Scientist: How does a nanobody grip a largely helical surface where oily side chains lie among charged and polar ones? That is the problem posed by this bacterial DUF2384 domain-containing protein.

The target sequence is: MAQSNVAEERSAERESAVLAQALCRAADILDVPDTVLARIIGVSPASISRLRTGAFKLSRKDKAFELGLLFIRMFRGLDAITGADDTSSRSWMRAENLALRGRPIDLAQSIVGLASLVSYVDARRARV

The starting nanobody is: QVQLVESGGGMVQPGGSLRLSCAASGFTIRHYFMHWVRRAPGKGPEWVSTIGGNGAVTYYADSVKGRFTISRDNAKNTLYLQMNSLKPEDTALYYCAKDRMDIETLSMEIDYWGQGTQVTVSS

Structure prediction before any mutation:
């Protein structure tokens, strides 16, 4: 019983570290400020700063964990479409998108908007 | 293409120090976990240390804690391993490795290795 709890905690710690690194990478590549990232995943800007240093850890129980995964998924799809062209990816996030009826960076700041972004990007990856 | 080139190895007496470097090209190290792994003569690979993209999160094997320090200079795209209080059992070929960060499993997984630099600790 104690051995299984330790193994579960170490697995959760690894997942948290990978999520944080991937989330921070996506935000940096897309030039998303900490204040905006905080709104995207539903935490405070101070929590984003602590996430970057490892002082704050998200777990699978947190809604912010799920939102972080959605943001990472959106980024991976966009990155694939633009061929890892950071300038194109940053511009796409900030340009008015007629199909989505808004700028992706604004849409990402709500659950419905972020889900719509993921769906949109996933559909575009399939065409490529 | 992704390349990792290690340097700084050599012969040193027990208790001595060495600083290993790893020059990365073909990707920006700042976004990835990076690792040092070593292979002693006749043995399989042994993980030594891991560092997060901004350098704030570091991990060490028990056998090197307190003696080795992993660091990175993202502006130079270079990874380092400062090795102090070296022991004969630290003798090995030391490899720099890139982690691909598998998002599907949320796990660390090495995808590229350097050719290694030899560290020999003997009197």
């Amino acid at each position: 019983m104690a051995q299984s709890n330790v193994a579960e905690e170490r697995s959760a710690e690894r997942e948290s570290a990978v999520l944080a690194q991937a989330l921070c990478r996506a935000a940096d590549i897309l030039d998303v400020p900490d204040t905006v990232l905080a709104r995207i995943i539903g935490v405070s800007p101070a929590s984003i700063s602590r996430l970057r240093t490892g002082a704050f850890k998200l777990s699978r129980k947190d809604k912010a964990f799920e939102l972080g995964l959605l943001f990472i998924r959106m980024f991976r799809g966009l990155d694939a479409i633009t061929g890892a062209d950071d300038t194109s990816s940053r511009s796409w996030m900030r340009a008015e998108n007629l199909a989505l009826r808004g700028r992706p960076i604004d849409l990402a700041q709500s659950i419905v908007g972020l889900a719509s972004l993921v769906s949109y990007v996933d559909a575009r990856r399939a065409r490529v | 293409q992704v390349q990792l080139v290690e340097s700084g190895g050599g012969m040193v007496q027990p208790g001595g120090s060495l600083r290993l470097s790893c020059a990365a090209s073909g990707f920006t190290i700042r976004h990835y976990f990076m690792h040092w792994v070593r292979r002693a003569p006749g043995k399989g690979p042994e993980w030594v240390s891991t560092i997060g993209g901004n350098g704030a999160v570091t991990y060490y094997a028990d056998s090197v804690k307190g003696r080795f320090t992993i660091s990175r200079d993202n502006a130079k795209n270079t990874l380092y391993l400062q090795m102090n209080s070296l022991k004969p059992e630290d003798t090995a070929l030391y490899y720099c490795a890139k982690d691909r960060m598998d998002i599907e499993t949320l796990s660390m997984e090495i995808d590229y290795w350097g050719q290694g630099t030899q560290v020999t600790v003997s009197s």

Colleague: It has to cover the oily patches without burying polar groups unpartnered. All the structures and outcomes here come from prediction, not measurement. Numbering runs sequentially along each chain, and each trial alters the best design so far and is compared with it.

Scientist: The binder's Leu106, in CDR3, rests against target Glu15, Leu19, Phe65 and Leu69. How does p.Leu106Trp alter recognition?

Colleague: Predicted recognition worsens, so leucine stays. Tryptophan keeps those partners and adds target Val18, Arg60 and a backbone hydrogen bond to Arg14, but binder Glu104 loses its salt bridge to target Arg76. The bulky ring may displace the rest of the loop.

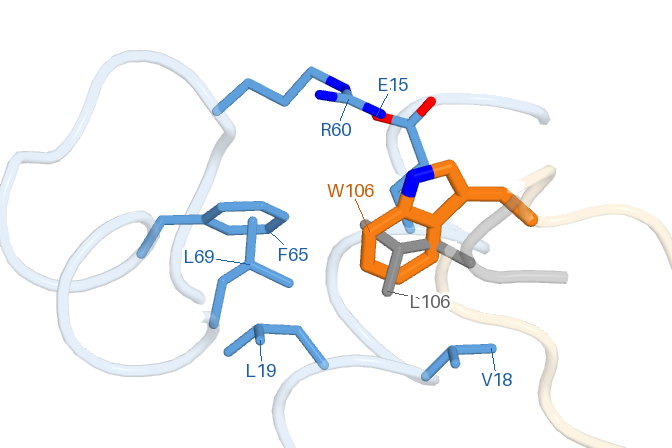
The p.Leu106Trp swap, old side chain gray and new orange, with target residues including Glu15, Leu19, Phe65 and Leu69 in blue. Here and below, any dashes link polar atoms that lie close in one sampled model; the description keeps to bonds found in a majority of the models.

Scientist: In CDR2, Asn54 hydrogen-bonds to the backbone of target Arg52. Is p.Asn54Glu affinity-enhancing, reducing or neutral?

Colleague: Affinity-enhancing, as modelled, and it is carried forward. Glutamate lies against Arg52 without that hydrogen bond. Opposite charges may help, though no salt bridge appears.

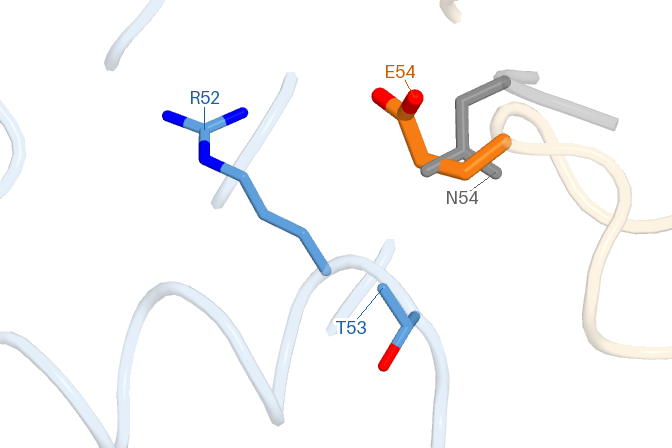
The p.Asn54Glu swap beside target Arg52 and Thr53.

Scientist: CDR2's Gly52 grazes target Gln21, Gly53 makes a backbone hydrogen bond to it, and CDR3's Ile103 meets target Ile72 and Arg76. Do p.Gly52Ser, p.Gly53Leu and p.Ile103Tyr together hurt binding?

Colleague: Yes, predicted binding suffers badly, and no reliable arrangement of the complex emerges. All three add bulk, so crowding is plausible, but no single swap can be blamed.

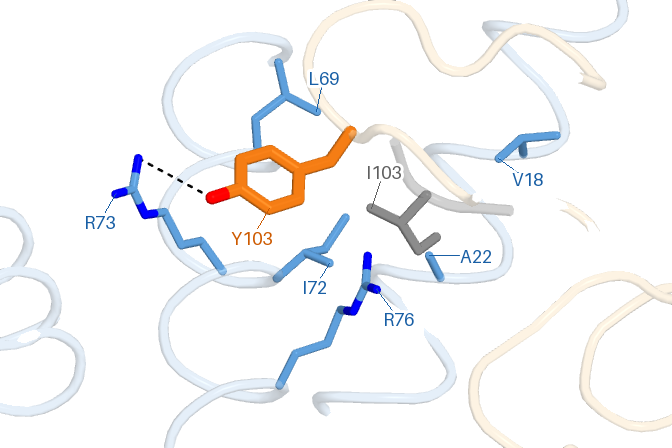
The p.Ile103Tyr swap near target Leu69, Ile72 and Arg76.

Scientist: In CDR1, Arg30 forms a salt bridge with target Asp28, and Tyr32 hydrogen-bonds to target Arg25. What happens to recognition with p.Arg30Leu and p.Tyr32Gln, plus p.Leu106Lys at the oily patch?

Colleague: It is predicted to worsen greatly, leaving the binder's placement uncertain. Removing a charge pair and putting lysine among hydrophobic residues could both cost something.

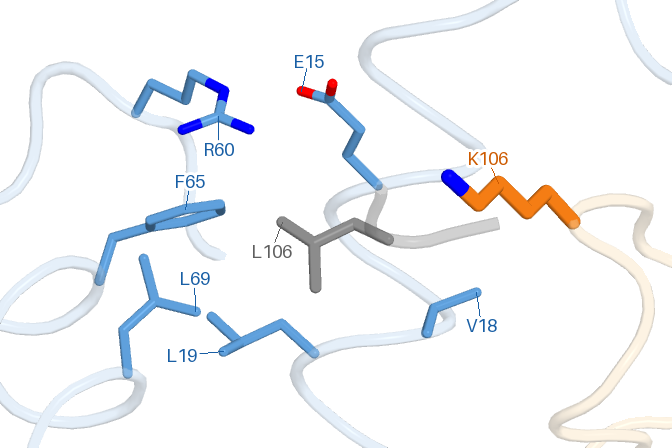
The p.Leu106Lys swap, overlaid on the earlier pose, near target Leu19, Phe65 and Leu69.

Scientist: CDR2's Val57 brushes target Thr53 and Gly54, and CDR3's Ser107 brushes target Arg14 and Val18. How would you categorise p.Val57Leu and p.Ser107His combined with p.Tyr32Phe?

Colleague: Strongly affinity-reducing in the prediction, with no trustworthy pose. Phenylalanine lacks the hydroxyl that tyrosine can offer target Arg25, but the two enlarged side chains might matter as much.

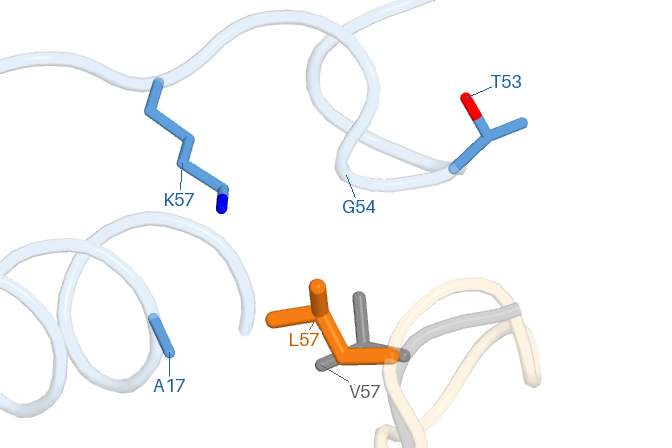
The p.Val57Leu swap, overlaid on the earlier pose, near target Thr53 and Gly54.

Scientist: Tyr59 in CDR2 only just reaches target Ala17. Does p.Tyr59Lys hurt binding?

Colleague: Yes, computed binding is far worse, and the docking is uncertain. So light a contact doesn't explain that; perhaps the ring supports the binder's own structure.

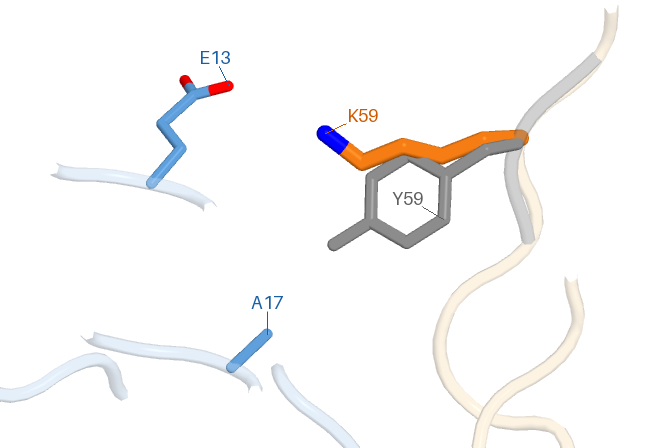
The p.Tyr59Lys swap, overlaid on the earlier pose, near target Glu13 and Ala17.

Scientist: His31 in CDR1 lies against target Arg25 and Ile29, with a backbone hydrogen bond to Gln21. How does p.His31Thr affect recognition?

Colleague: Modelled recognition deteriorates sharply, and no dependable pose remains. A short, branched side chain probably cannot cover the surface that the flat ring does.

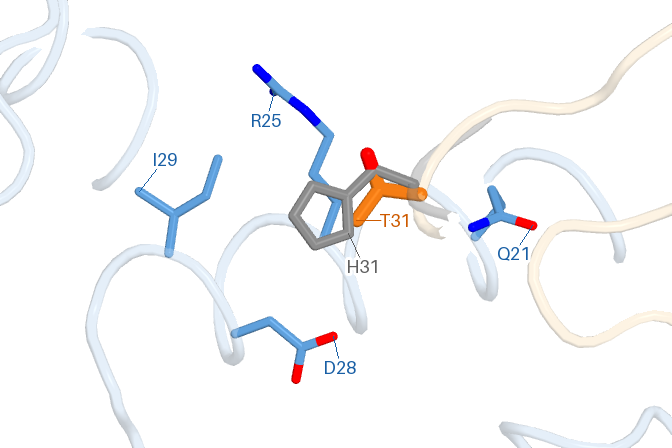
The p.His31Thr swap, overlaid on the earlier pose, near target Gln21, Arg25 and Ile29.

Scientist: Binder Ile103 sits against target Ile72 and Arg76. Does p.Ile103Trp raise affinity, lower it or leave it alone?

Colleague: It lowers expected affinity greatly, and the binder cannot be placed with confidence. Tryptophan is also hydrophobic, so its size or shape is the likelier problem.

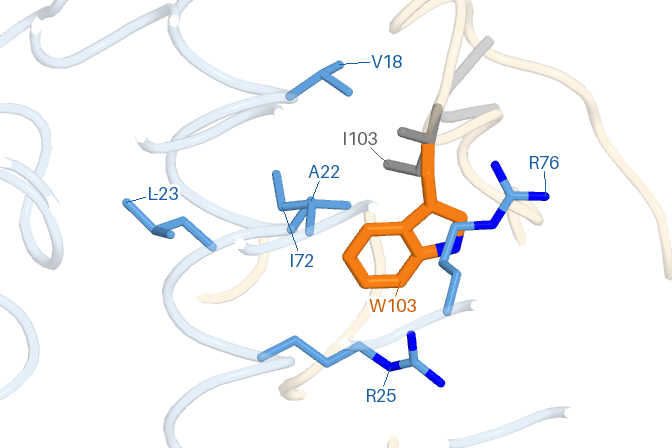
The p.Ile103Trp swap near target Ala22, Ile72 and Arg76.

Scientist: Does p.Leu106Val, shortening the side chain that touches target Leu19, Phe65 and Leu69, harm binding?

Colleague: Yes, severely in the prediction, with no convincing pose. Valine may fall short of the patch. Since tryptophan also does worse, leucine's intermediate size seems to suit it.

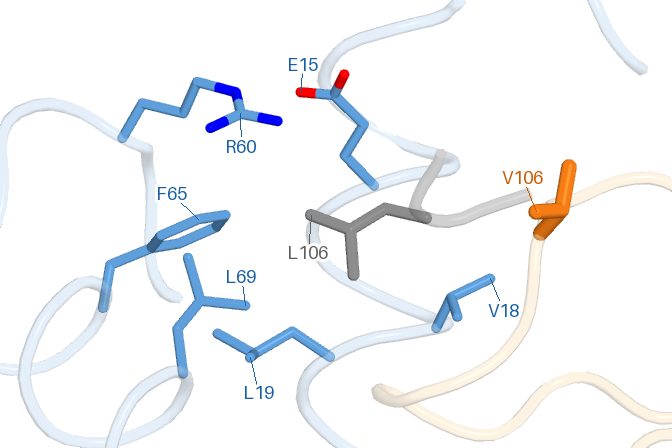
The p.Leu106Val swap, overlaid on the earlier pose, near target Leu19, Phe65 and Leu69.

Scientist: Binder Tyr32, Gly53 and Ala56 contact target Arg25, Gln21 and Thr53, respectively. How do p.Tyr32Glu, p.Gly53Thr and p.Ala56Glu together change recognition?

Colleague: Predicted recognition is far poorer, and the new contacts are unresolved. Replacing glycine may strain CDR2, or the added charges may lack partners; this trial cannot separate those causes.

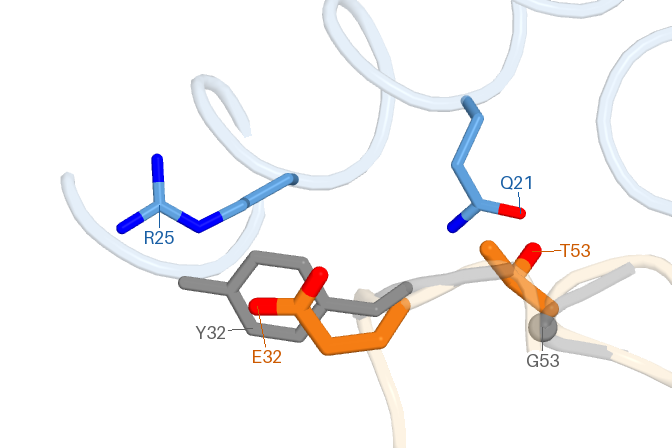
The p.Tyr32Glu and p.Gly53Thr swaps, overlaid on the earlier pose, near target Gln21 and Arg25.

Scientist: Binder His31 covers target Arg25 and Ile29, Glu104 pairs with target Arg76, and Leu106 meets the oily patch. Which category fits p.His31Tyr, p.Glu104Ala and p.Leu106Val together?

Colleague: Strongly affinity-reducing, as computed, with no credible docking. Valine at 106 does that alone, so this says little about the other two swaps.

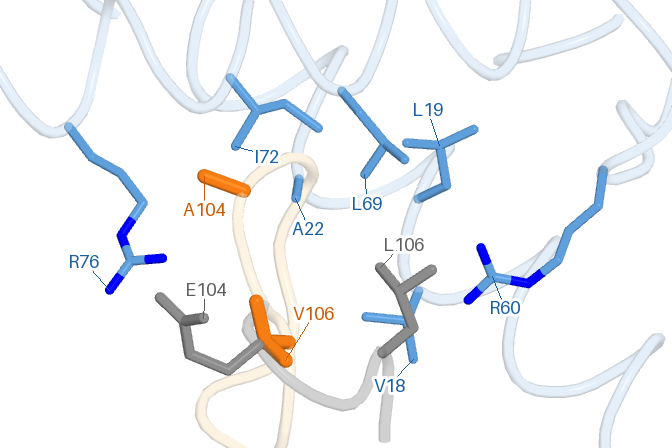
The p.Leu106Val and p.Glu104Ala swaps, overlaid on the earlier pose, near target Leu19, Leu69 and Arg76.

Scientist: The binder's Ile29 in CDR1 and Gly55 in CDR2 have no steady target contact, while Glu54 leans on target Arg52. Do p.Ile29Phe, p.Glu54Asn and p.Gly55Ile hurt binding?

Colleague: No, they help predicted binding greatly, and this becomes the best design so far. Ile55 nestles against target Ala17, Ala20, Gln21, Cys24 and Arg52, adding a backbone hydrogen bond to Gln21. The restored Asn54 now hydrogen-bonds to target Gln21 and Asp28, and binder Ala56 bonds backbone to backbone with target Arg52. Binder Arg30 loses its bonds to Gln21 and Asp28, but also escapes the like charge of Arg52.

Isoleucine plausibly fills an oily gap and reseats CDR2. Still, the swaps come together, and Phe29 could help from within the binder despite having no steady target contact.

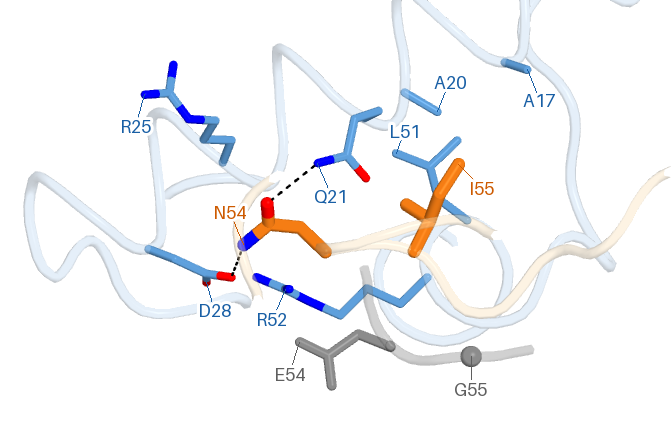
The p.Glu54Asn and p.Gly55Ile swaps, with the old binder overlaid on the new pose, near target Ala20, Gln21, Asp28 and Arg52.

Scientist: Given that backbone bond from binder Ala56 to target Arg52, how does p.Ala56Gly alter recognition?

Colleague: Modelled recognition is about the same, so alanine stays. Binder Asn54 loses some packing, but glycine keeps the backbone bond, suggesting that the methyl group is dispensable.

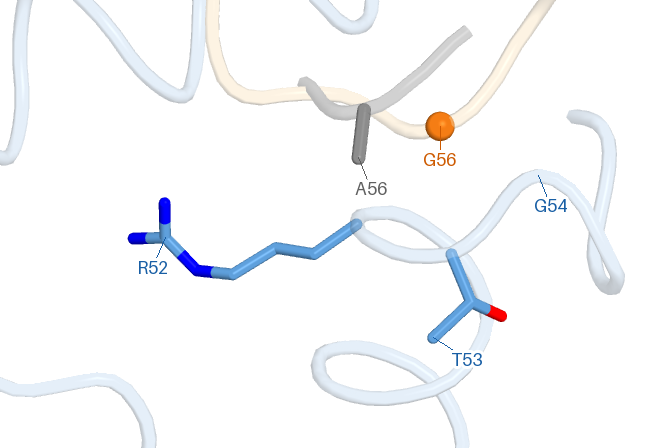
The p.Ala56Gly swap beside target Arg52, Thr53 and Gly54.

Scientist: Met101 in CDR3 spans target Val18, Gln21 and Ala22. How would you classify p.Met101Val?

Colleague: Roughly affinity-neutral by prediction, and methionine is kept. Valine touches only Val18, while binder Ile103 gains target Leu69. Methionine's full reach appears unnecessary.

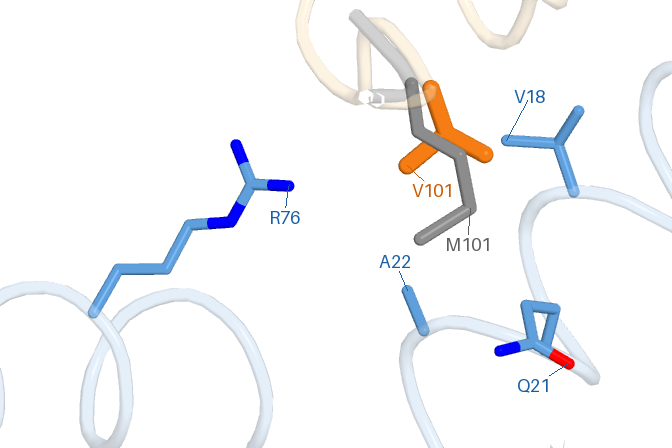
The p.Met101Val swap near target Val18, Gln21 and Ala22.

Scientist: Against those same three target residues, does p.Met101Phe hurt binding?

Colleague: Yes, predicted binding falls steeply. Phenylalanine keeps all three partners, but binder Phe33 loses contact with target Val18. A rigid ring may crowd neighbours that flexible methionine and small valine leave undisturbed.

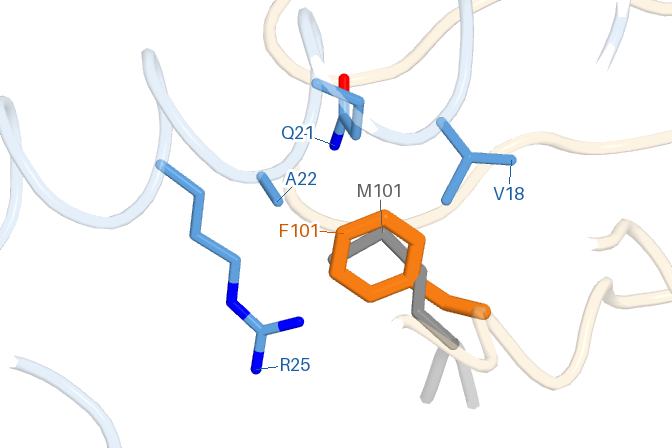
The p.Met101Phe swap near target Val18, Gln21, Ala22 and Arg25.

Scientist: Binder Ser107 now just skims target Val18. What does p.Ser107Leu do to recognition?

Colleague: Computed recognition worsens. Leucine still hardly reaches Val18; binder Met101 loses target Ala22, while binder Leu106 gains target Leu19. That exchange doesn't clearly explain the decline.

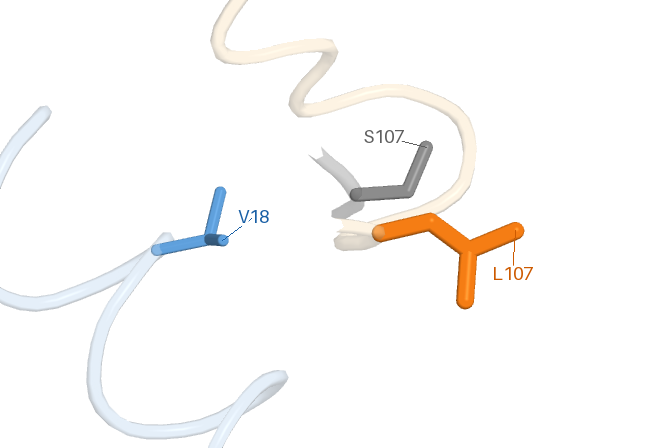
The p.Ser107Leu swap beside target Val18.

Scientist: Binder His31 rests on target Arg25 and Ile29, with backbone hydrogen bonds to Gln21 and Arg25. Is p.His31Tyr alone enhancing, reducing or neutral?

Colleague: About neutral for predicted affinity, so histidine remains. Tyrosine keeps the packing and the Gln21 bond, though not the bond to Arg25. Set beside threonine's result in an earlier design, this suggests that a flat ring matters.

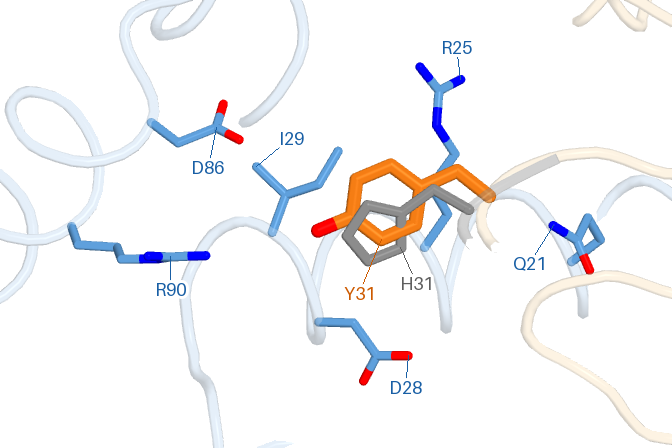
The p.His31Tyr swap near target Gln21, Arg25 and Ile29.

Scientist: CDR1's Phe33 covers target Ala17, Val18 and Gln21. Binder Asn54 bonds to target Gln21 and Asp28, and binder Leu106 meets target Glu15, Phe65 and Leu69. Do p.Phe33Val, p.Asn54Tyr and p.Leu106Tyr damage binding?

Colleague: Yes, heavily in the prediction, and the binder shifts. Val33 loses Gln21, and Tyr106 trades its patch for target Arg60. Tyr54 still bonds to Gln21 and Asp28, but binder Ala56 loses its backbone bond to target Arg52. Disturbed packing across the loops is a likely cause, though no swap is isolated.

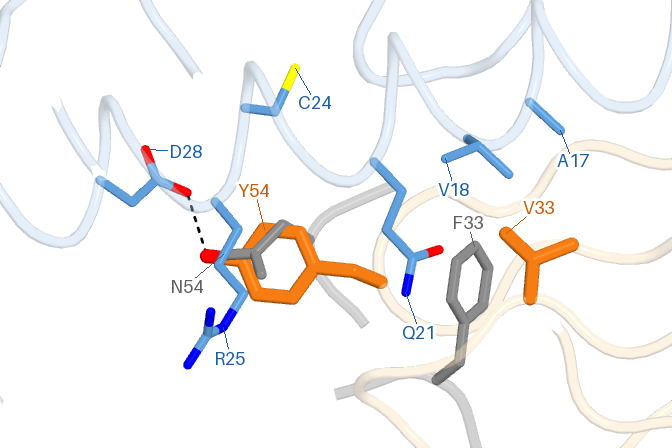
The p.Asn54Tyr and p.Phe33Val swaps near target Ala17, Val18, Gln21 and Asp28.

Scientist: Which design ranks best overall?

Colleague: The one made by p.Ile29Phe, p.Glu54Asn and p.Gly55Ile. Because position 54 returns to asparagine, only Phe29 and Ile55 differ from the start. It ranks far above the start, with a confidently predicted interface.

Its sequence is: QVQLVESGGGMVQPGGSLRLSCAASGFTFRHYFMHWVRRAPGKGPEWVSTIGGNIAVTYYADSVKGRFTISRDNAKNTLYLQMNSLKPEDTALYYCAKDRMDIETLSMEIDYWGQGTQVTVSS

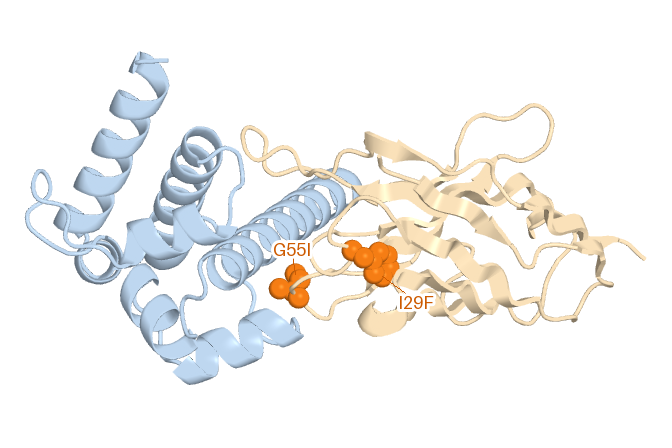
The whole final complex, target pale blue and binder pale orange, with side chains that differ from the start as orange spheres.

Scientist: So what does this target want from a binder?

Colleague: The predictions favor hydrogen bonds around target Gln21, surrounded by closely fitted hydrophobic side chains. Binder His31, Gly53, Asn54 and Ile55 all make backbone hydrogen bonds to that glutamine. In CDR2, the favored pairing is a small polar Asn54, reaching target Asp28, beside an oily Ile55 over target Ala17, Ala20 and Cys24. Binder Phe33, Met101 and Met108 gather around target Val18.

Elsewhere on the binder, they favor a ring at 31, tyrosine over lysine at 59, methionine or valine at 101, isoleucine at 103 and leucine at 106, while 56 accepts alanine or glycine. They argue against large aromatics at 101, 103 and 106, shortening 106 to valine, and leucine at 107. In CDR3, fit appears to matter more than added bulk.